The target's chain ends in a tyrosine, whose ring sits at the tip of a strand in the middle of the binding site. That target is 50S ribosomal protein L33 from Pseudomonadota, and the design is a 63-residue minibinder. All structures and binding effects here are computed predictions, with none measured at the bench.

Target: MADKIVIMLLNLNLERPTTLGAPFFQATVAAVMDLEVEMYFAGDSAKLLIRGVAETIHPGTAHEKSVYSFMQDAHEAGCRFFACAGAMEEHGLTLDNAIPQLDGVHGGGTFIGEVIEDHVVTLTY

Starting binder: SKELVPIVINGKLVKMPEDELLEKVRKGEIDPKNVHIQPNKLTDEEFFLAFAAQSKILAIAIQ

The predicted pose of the binder on its target:
């Protein structure tokens, strides 16, 4: 029986914002159901962790919820946010310019160590 | 197609009806831990079909 969800944000397209709220909504729902939820930000998704970026991105209209609002809801519900170290370097993300919801920086070994566990379901985006 | 769910299984993009996909998961023919989405290869419509199916598969895996 799975009790932990690990979400890898690898292939998100920040120029097509319509779908960007979905992973964070899914994470929020899972956390509300008392599952342990971690989100790893890789590739271009790491840009979402830089202050000021996700506020400007809206899956709907500009009057509707921003991607950052989706991220805030997920984190408040208990989801943990981890940046992949390579993606930080690639996009200029630093601990100094990150949103307050960034919970840590990890290499790929941490991700692999978690996703091989029988109790973990992995979702890749 | 609106009826075909585009989902990644064992590293391969496949397309099948949602009901068939869920039946295979319930029968143990598809491991719910090996079902993923590749948003950059999908239209918005295809993404939300895959997202809806994945959400139902997740419910099976955690129940």
């Amino acid at each position: 029986m799975a009790d932990k969800i690990v979400i890898m944000l690898l292939n998100l397209n920040l120029e097509r914002p319509t779908t960007l709220g979905a992973p964070f909504f899914q994470a929020t729902v899972a956390a509300v159901m008392d599952l342990e939820v971690e989100m790893y930000f890789a590739g271009d998704s790491a840009k979402l962790l830089i202050r000021g970026v996700a506020e400007t991105i809206h899956p709907g209209t500009a009057h509707e919820k921003s991607v950052y609002s989706f991220m805030q809801d997920a984190h408040e519900a208990g989801c943990r946010f981890f940046a992949c170290a390579g993606a930080m370097e690639e996009h200029g993300l630093t601990l100094d310019n990150a949103i307050p919801q960034l919970d840590g920086v990890h290499g790929g070994g941490t991700f692999i160590g978690e996703v091989i566990e029988d109790h973990v379901v992995t979702l890749t985006y | 197609s609106k009826e075909l769910v585009p989902i990644v299984i064992n590293g391969k993009l496949v397309k099948m009806p949602e009901d068939e996909l869920l039946e295979k998961v319930r029968k143990g023919e598809i491991d719910p831990k090996n079902v993923h989405i590749q948003p950059n290869k999908l239209t918005d419509e295809e993404f939300f079909l895959a997202f809806a199916a994945q959400s139902k598969i997740l419910a099976i895996a955690i129940q």

At the start, binder I37, P39, F47 and F51 surround that tyrosine, Y125. A binder strand pairs with target T124, while a binder helix runs from a salt bridge with target R16 to nonpolar contacts with target I5 and L35. This design is the current lead until a mutant outperforms it.

## A smaller side chain at 51

Binder F51 rests against target A22, Q26 and Y125, binder N40 meets target N11, and binder Q63 grazes target M1. What happens with N40D, F51L and Q63S?

The mutant far outperforms the start in silico and becomes the current lead. L51 loses target Y125, while D40 and S63 keep the same neighbors. Elsewhere, binder K33 trades a backbone hydrogen bond at target D118 for one at V115, and binder V35 settles against target L123. These shifts may contribute, but no single swap can take the credit.

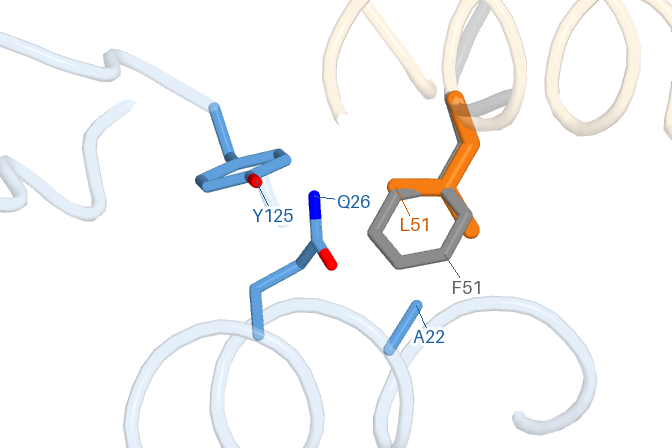
F51L beside target A22, Q26 and Y125, with the old side chain gray, the new one orange and target residues blue. The close-ups each come from a single predicted structure, whose polar contacts are dashed; the text counts only contacts that most of the models share.

## Asparagine at 33

Binder K33 hydrogen-bonds to the backbone of target V115, E117 and V120, and binder I62 touches target A2, M33 and L35. How do K33N and I62L fare alongside V14I and A52D, at positions without steady contacts?

Predicted affinity is far lower, and the binder cannot be placed reliably. Asparagine may be too short to replace lysine's bonds, though the other swaps could also matter.

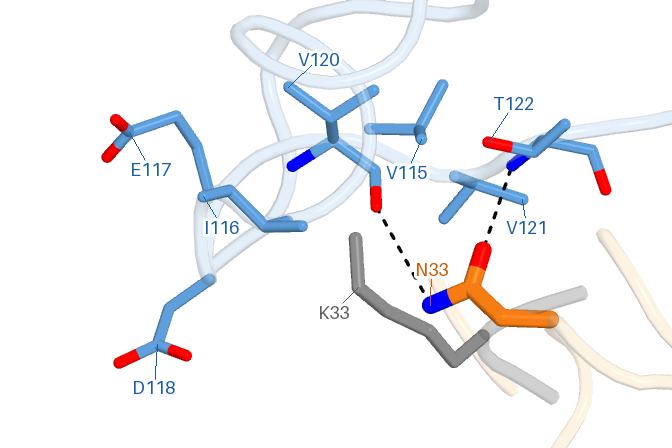
K33N beside the target stretch from V115 to T122.

## Aromatic rings

What if K33W, L42Y, D44Y and Q54W add rings along the interface? Besides K33's backbone bonds, these positions supply the links from binder L42 and D44 to target R16, and from binder Q54 to target Q26 and Y125.

The set is expected to hurt badly. No convincing complex emerges, plausibly because bulky rings cannot reproduce those polar interactions.

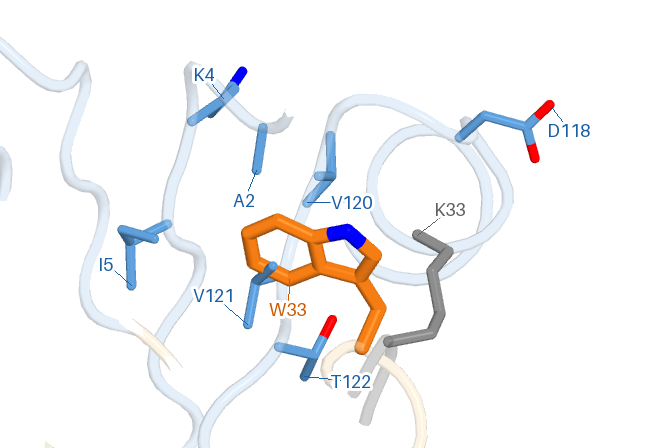
K33W laid onto the lead's pose, near target D118, V120, V121 and T122.

## Arginine at 58

Binder L58 lies against target I5 and V121, while binder S63 skims target M1. What do L58R and S63Q do?

They underperform heavily in silico, leaving the binding mode uncertain. The likelier cause is arginine, which would bring a charge into a greasy patch.

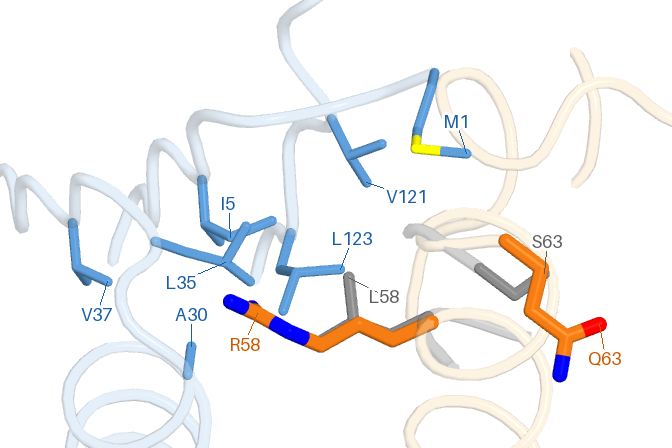
L58R and S63Q overlaid on the lead's pose, near target M1, I5, V121 and L123.

## Methionine and valine

Binder K33 and Q54 both make hydrogen bonds, binder N34 bonds to target T122, and binder F48 brushes target T18. How does the interface respond to K33M, N34T, F48L and Q54V?

Predicted affinity falls sharply, with no dependable placement. Methionine and valine lack the polar tips of lysine and glutamine, which probably costs bonds to both the target's backbone and its Q26.

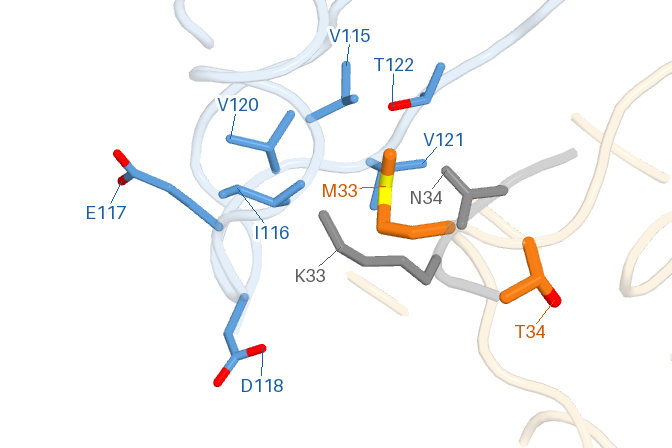
K33M and N34T laid onto the lead's pose, along target V115 to T122.

## The partners of target Q26

Binder Q54 and S55 both hydrogen-bond to target Q26, and binder D40 touches target N11. What comes of Q54R, S55N and D40N?

This combination is expected to hurt greatly, and its bound arrangement is unresolved. The new residues are still polar, so the length and geometry of Q26's partners may matter.

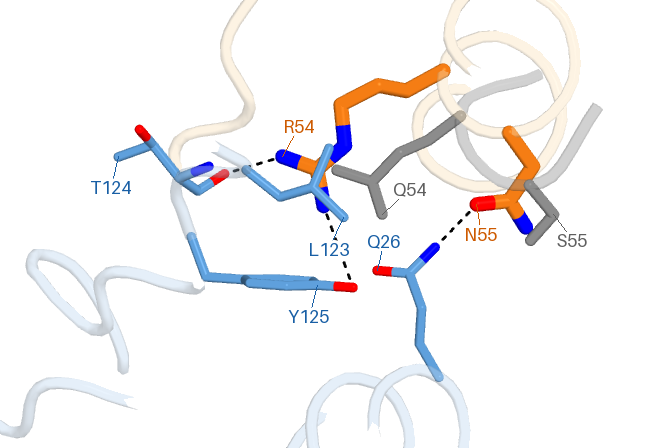
Q54R and S55N near target Q26, L123 and Y125.

## Tryptophan on the strand

Binder H36 lies on target T124 and bonds to its backbone. What if H36W joins K33V, F48S and I62T, which shorten residues near target V115, T18 and L35, respectively?

The mutant underperforms by a wide margin in silico and finds no clear way to sit. Losing lysine's bonds, crowding the strand and thinning the helix's nonpolar face could each contribute.

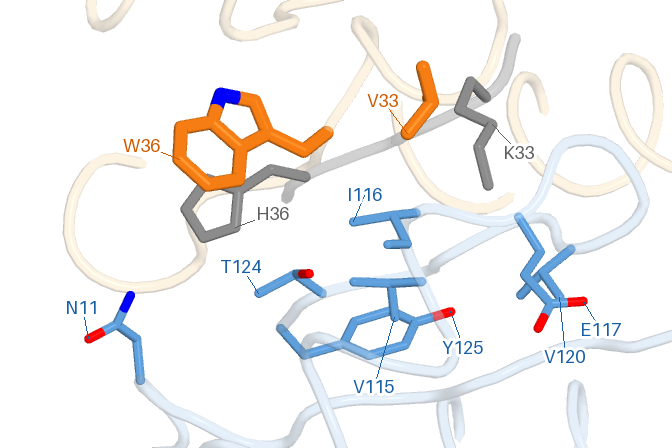
K33V and H36W overlaid on the lead's pose, near target N11, V115, E117 and T124.

## Redistributing bulk on the helix

Binder F47 covers target T19 and A22, binder S55 bonds to target Q26, and binder A61 pairs backbones with target A2. Where do F47S, S55T and A61F lead?

Predicted affinity is much lower, and no trustworthy contacts can be read. Serine probably leaves a gap at 47, while a ring at 61 may not fit.

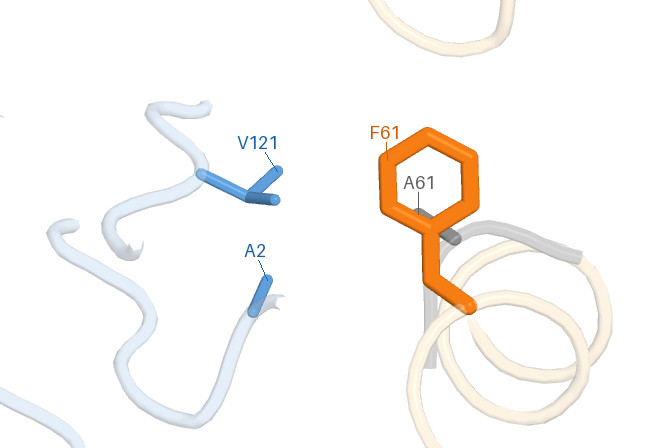
A61F beside target A2 and V121.

## Phenylalanine at 51

Binder L51 touches target A22 and Q26, while binder D31 has no lasting contact. What is the effect of D31S and L51F?

The pair is expected to help and gives a new current lead. F51 adds target F25 and Y125 to its neighbors, binder F47 regains Y125, and S31 stays off the interface. Fuller aromatic packing is the likely reason, suggesting that the first mutant improved despite its leucine.

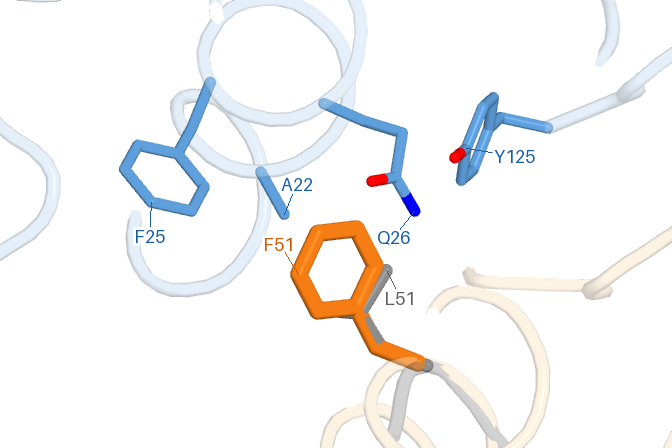
L51F among target A22, F25, Q26 and Y125.

## A hydroxyl on the ring

Binder F51 now reaches target F25, binder K33 still bonds to target V115, E117 and V120, and binder S63 grazes target M1. What about K33N, F51Y and S63V?

Predicted affinity is far lower. Y51 bonds to target A22's backbone but leaves F25, N33 loses target V115 and E117, and V63 still only grazes. Binder V35 also loses its backbone bonds to target T122 and T124, so weaker strand pairing may outweigh the new bonds.

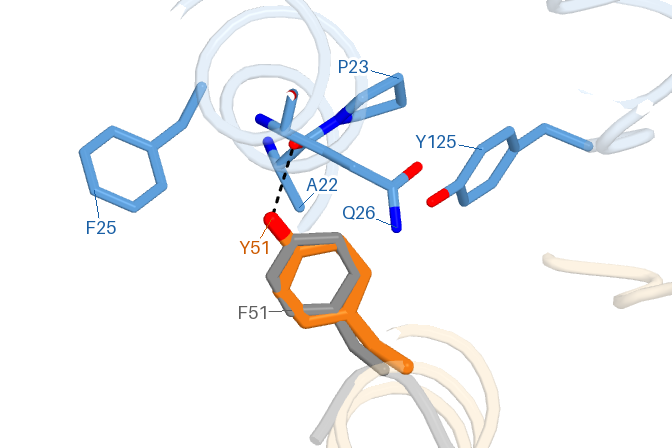
F51Y among target A22, P23, F25, Q26 and Y125.

## Moving a negative charge

Binder D44 forms a salt bridge with target R16 and bonds to T18, while binder L42 holds R16 through a backbone bond. What happens when L42D and D44Y relocate the charge?

The move is expected to hurt severely, and the complex becomes uncertain. An aspartate at 42 apparently cannot stand in for the one at 44.

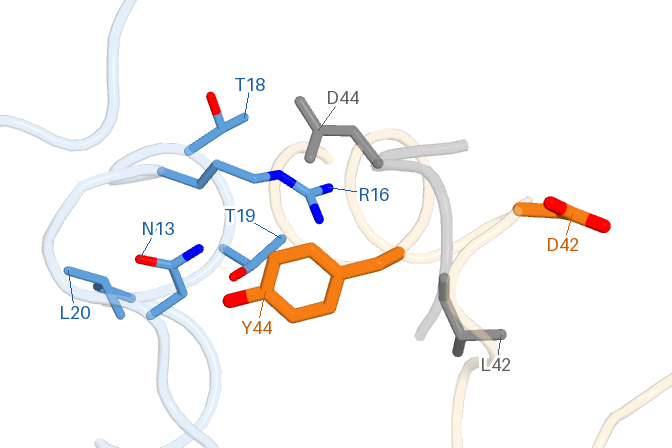
L42D and D44Y laid onto the lead's pose, near target N13, R16 and T18.

## Leucine at 33

Binder H36 and D40 both contact target N11, while binder K33 holds the backbone around target E117. How does a mutant with K33L, H36N and D40N compare?

It underperforms in silico. L33 touches target D118 and keeps its backbone pairing with T122, but lysine's side-chain bonds vanish. N36 loses the bond to target N11, whereas N40 gains one to that residue's backbone. The lost bonds probably count for more.

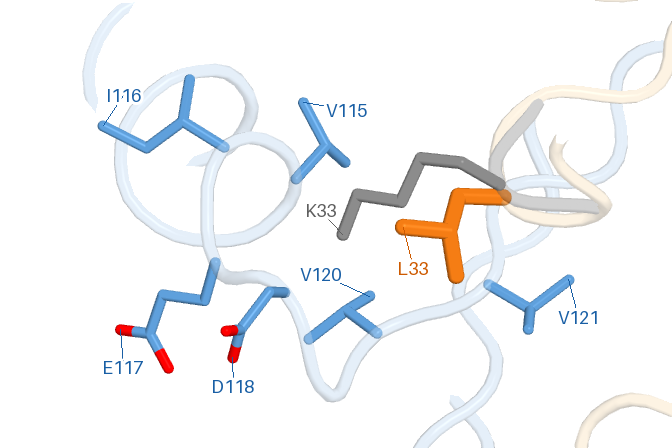
K33L beside target V115, E117, D118 and V120.

## Arginine at 47

Binder F47 nestles against target T19, A22 and Y125, and binder H36 contacts target N11 and T124. What do H36W and F47R bring?

Predicted affinity drops steeply, with no credible docking. Arginine seems a poor match for this largely nonpolar spot, although tryptophan at 36 also featured in an earlier heavy loss.

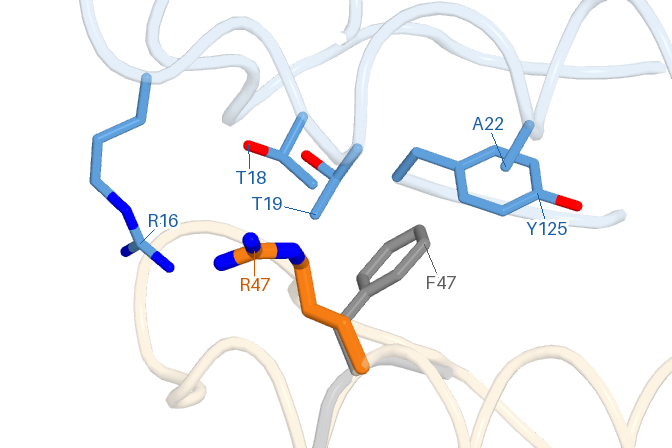
F47R overlaid on the lead's pose, near target R16, T19, A22 and Y125.

## Reworking polar positions

Binder Q54 and S55 bond to target Q26, binder N34 brushes target T122, and binder D40 meets target N11. What follows from N34L, D40G, Q54H and S55A?

The mutant strongly underperforms in silico, and its position on the target is unsettled. Alanine lacks serine's hydroxyl and histidine has a different reach from glutamine, so Q26 may lose its partners.

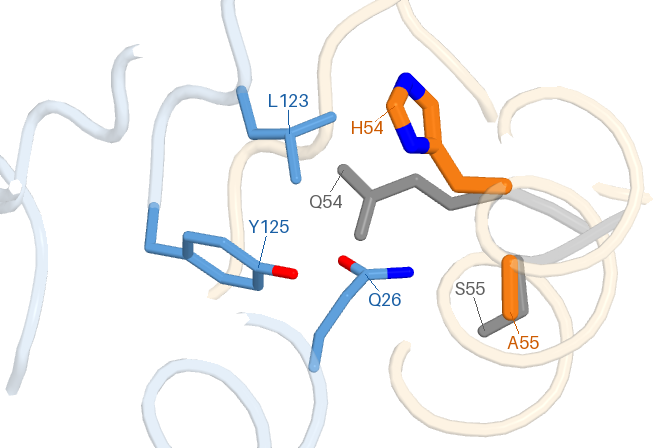
Q54H and S55A near target Q26, L123 and Y125.

## Larger at 32, smaller at 36

Binder P32 just reaches target V121, while binder H36 bonds to target N11 and rests on T124. How do P32F and H36S balance out?

Together they are expected to hurt. F32 makes fuller contact with target V121, but S36 loses N11 and hardly meets T124. The added ring seemingly fails to repay the loss of histidine.

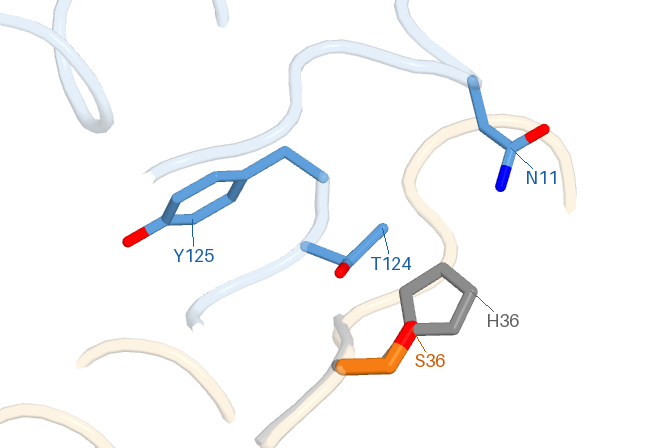
H36S beside target N11, T124 and Y125.

## Changes in the loops

Binder L4, L13 and Q38 have no steady target contacts, and binder D40 leans on target N11. What do L4P, L13D, Q38D and D40N change?

Predicted affinity is higher, making this the current lead. D38 touches target N11, N40 hydrogen-bonds to target N13 and the backbone of N11, and binder P39 reaches target L12. P4 and D13 remain out of contact. A better-seated loop is a plausible reason, but D40N also appeared in losing mutants and cannot be credited alone.

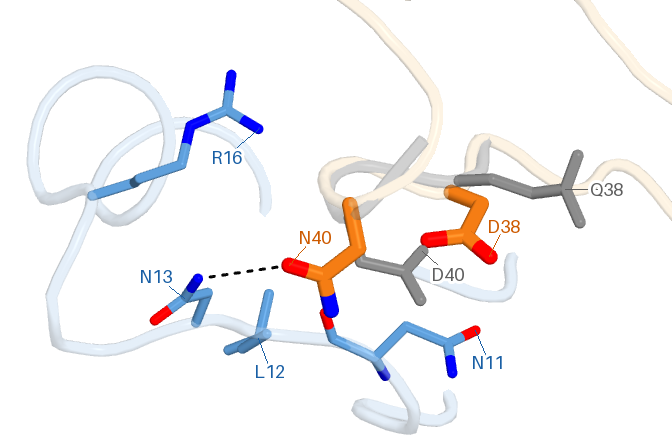
Q38D and D40N beside target N11, L12, N13 and R16.

## Revisiting 33 and 51

Binder K33 and F51 retain their bonds and ring contacts, binder I62 touches target M33 and L35, and binder S63 skims target M1. How do K33N, F51Y, I62L and S63Q fare here?

They underperform markedly in silico. N33 bonds only to target T122, Y51 loses target F25, L62 trades target M33 for A2, and Q63 stays marginal. Binder V35 again loses its strand pairing, which suggests a role for K33N, F51Y or both.

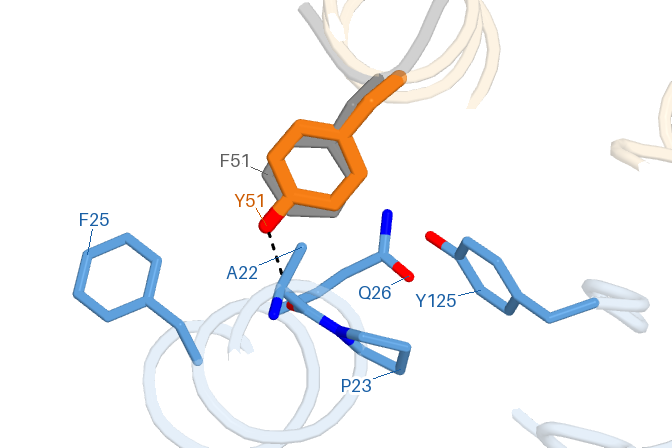
F51Y near target A22, F25, Q26 and Y125.

## Exchanging polar and nonpolar

Binder D38 and N40 face the target loop around N11, while binder I62 sits on target M33 and L35. What if D38L, N40I and I62R reverse their character?

The swaps are expected to hurt substantially, and no reliable complex is predicted. Isoleucine cannot make asparagine's side-chain bonds, and arginine probably suits the nonpolar patch poorly.

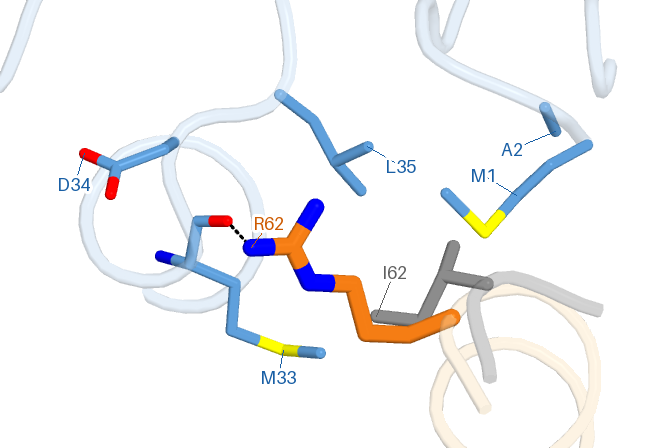
I62R near target A2, M33, D34 and L35.

## What this target wants

The best design overall is the mutant that added L4P, L13D, Q38D and D40N. Its predicted affinity is far higher than the start's, and its modelled interface is confident. Positions 40 and 51 have returned to their original residues, leaving L4P, L13D, D31S, Q38D and Q63S as the net swaps.

Final binder: SKEPVPIVINGKDVKMPEDELLEKVRKGEISPKNVHIDPNKLTDEEFFLAFAAQSKILAIAIS

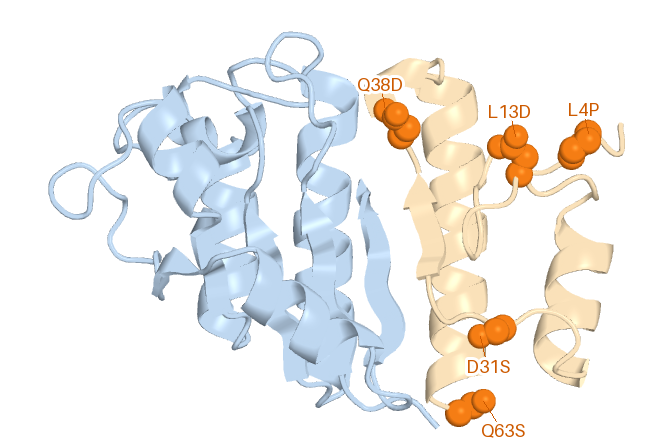
The final complex, with the target pale blue, the binder pale orange and side chains that differ from the start as orange spheres.

The predictions favor a binder strand whose V35 and I37 pair with the target's backbone at T122 and T124. They favor lysine at binder position 33, reaching the backbone of target V115, E117 and V120, and histidine at 36. A polar loop, here D38 and N40, suits target N11 and N13, and aspartate at binder position 44 complements target R16.

On the binder helix, they favor phenylalanines at 47 and 51 beside target A22 and Y125, glutamine at 54 and serine at 55 for target Q26, and aliphatic side chains at 58 and 62 for target I5, M33 and L35.

Because every mutant combines swaps, these preferences are inferences. The predictions argue against shortening the binder's lysine, adding a hydroxyl at 51, replacing its hydrogen-bonding residues with bulky rings, or putting charge at 47, 58 or 62.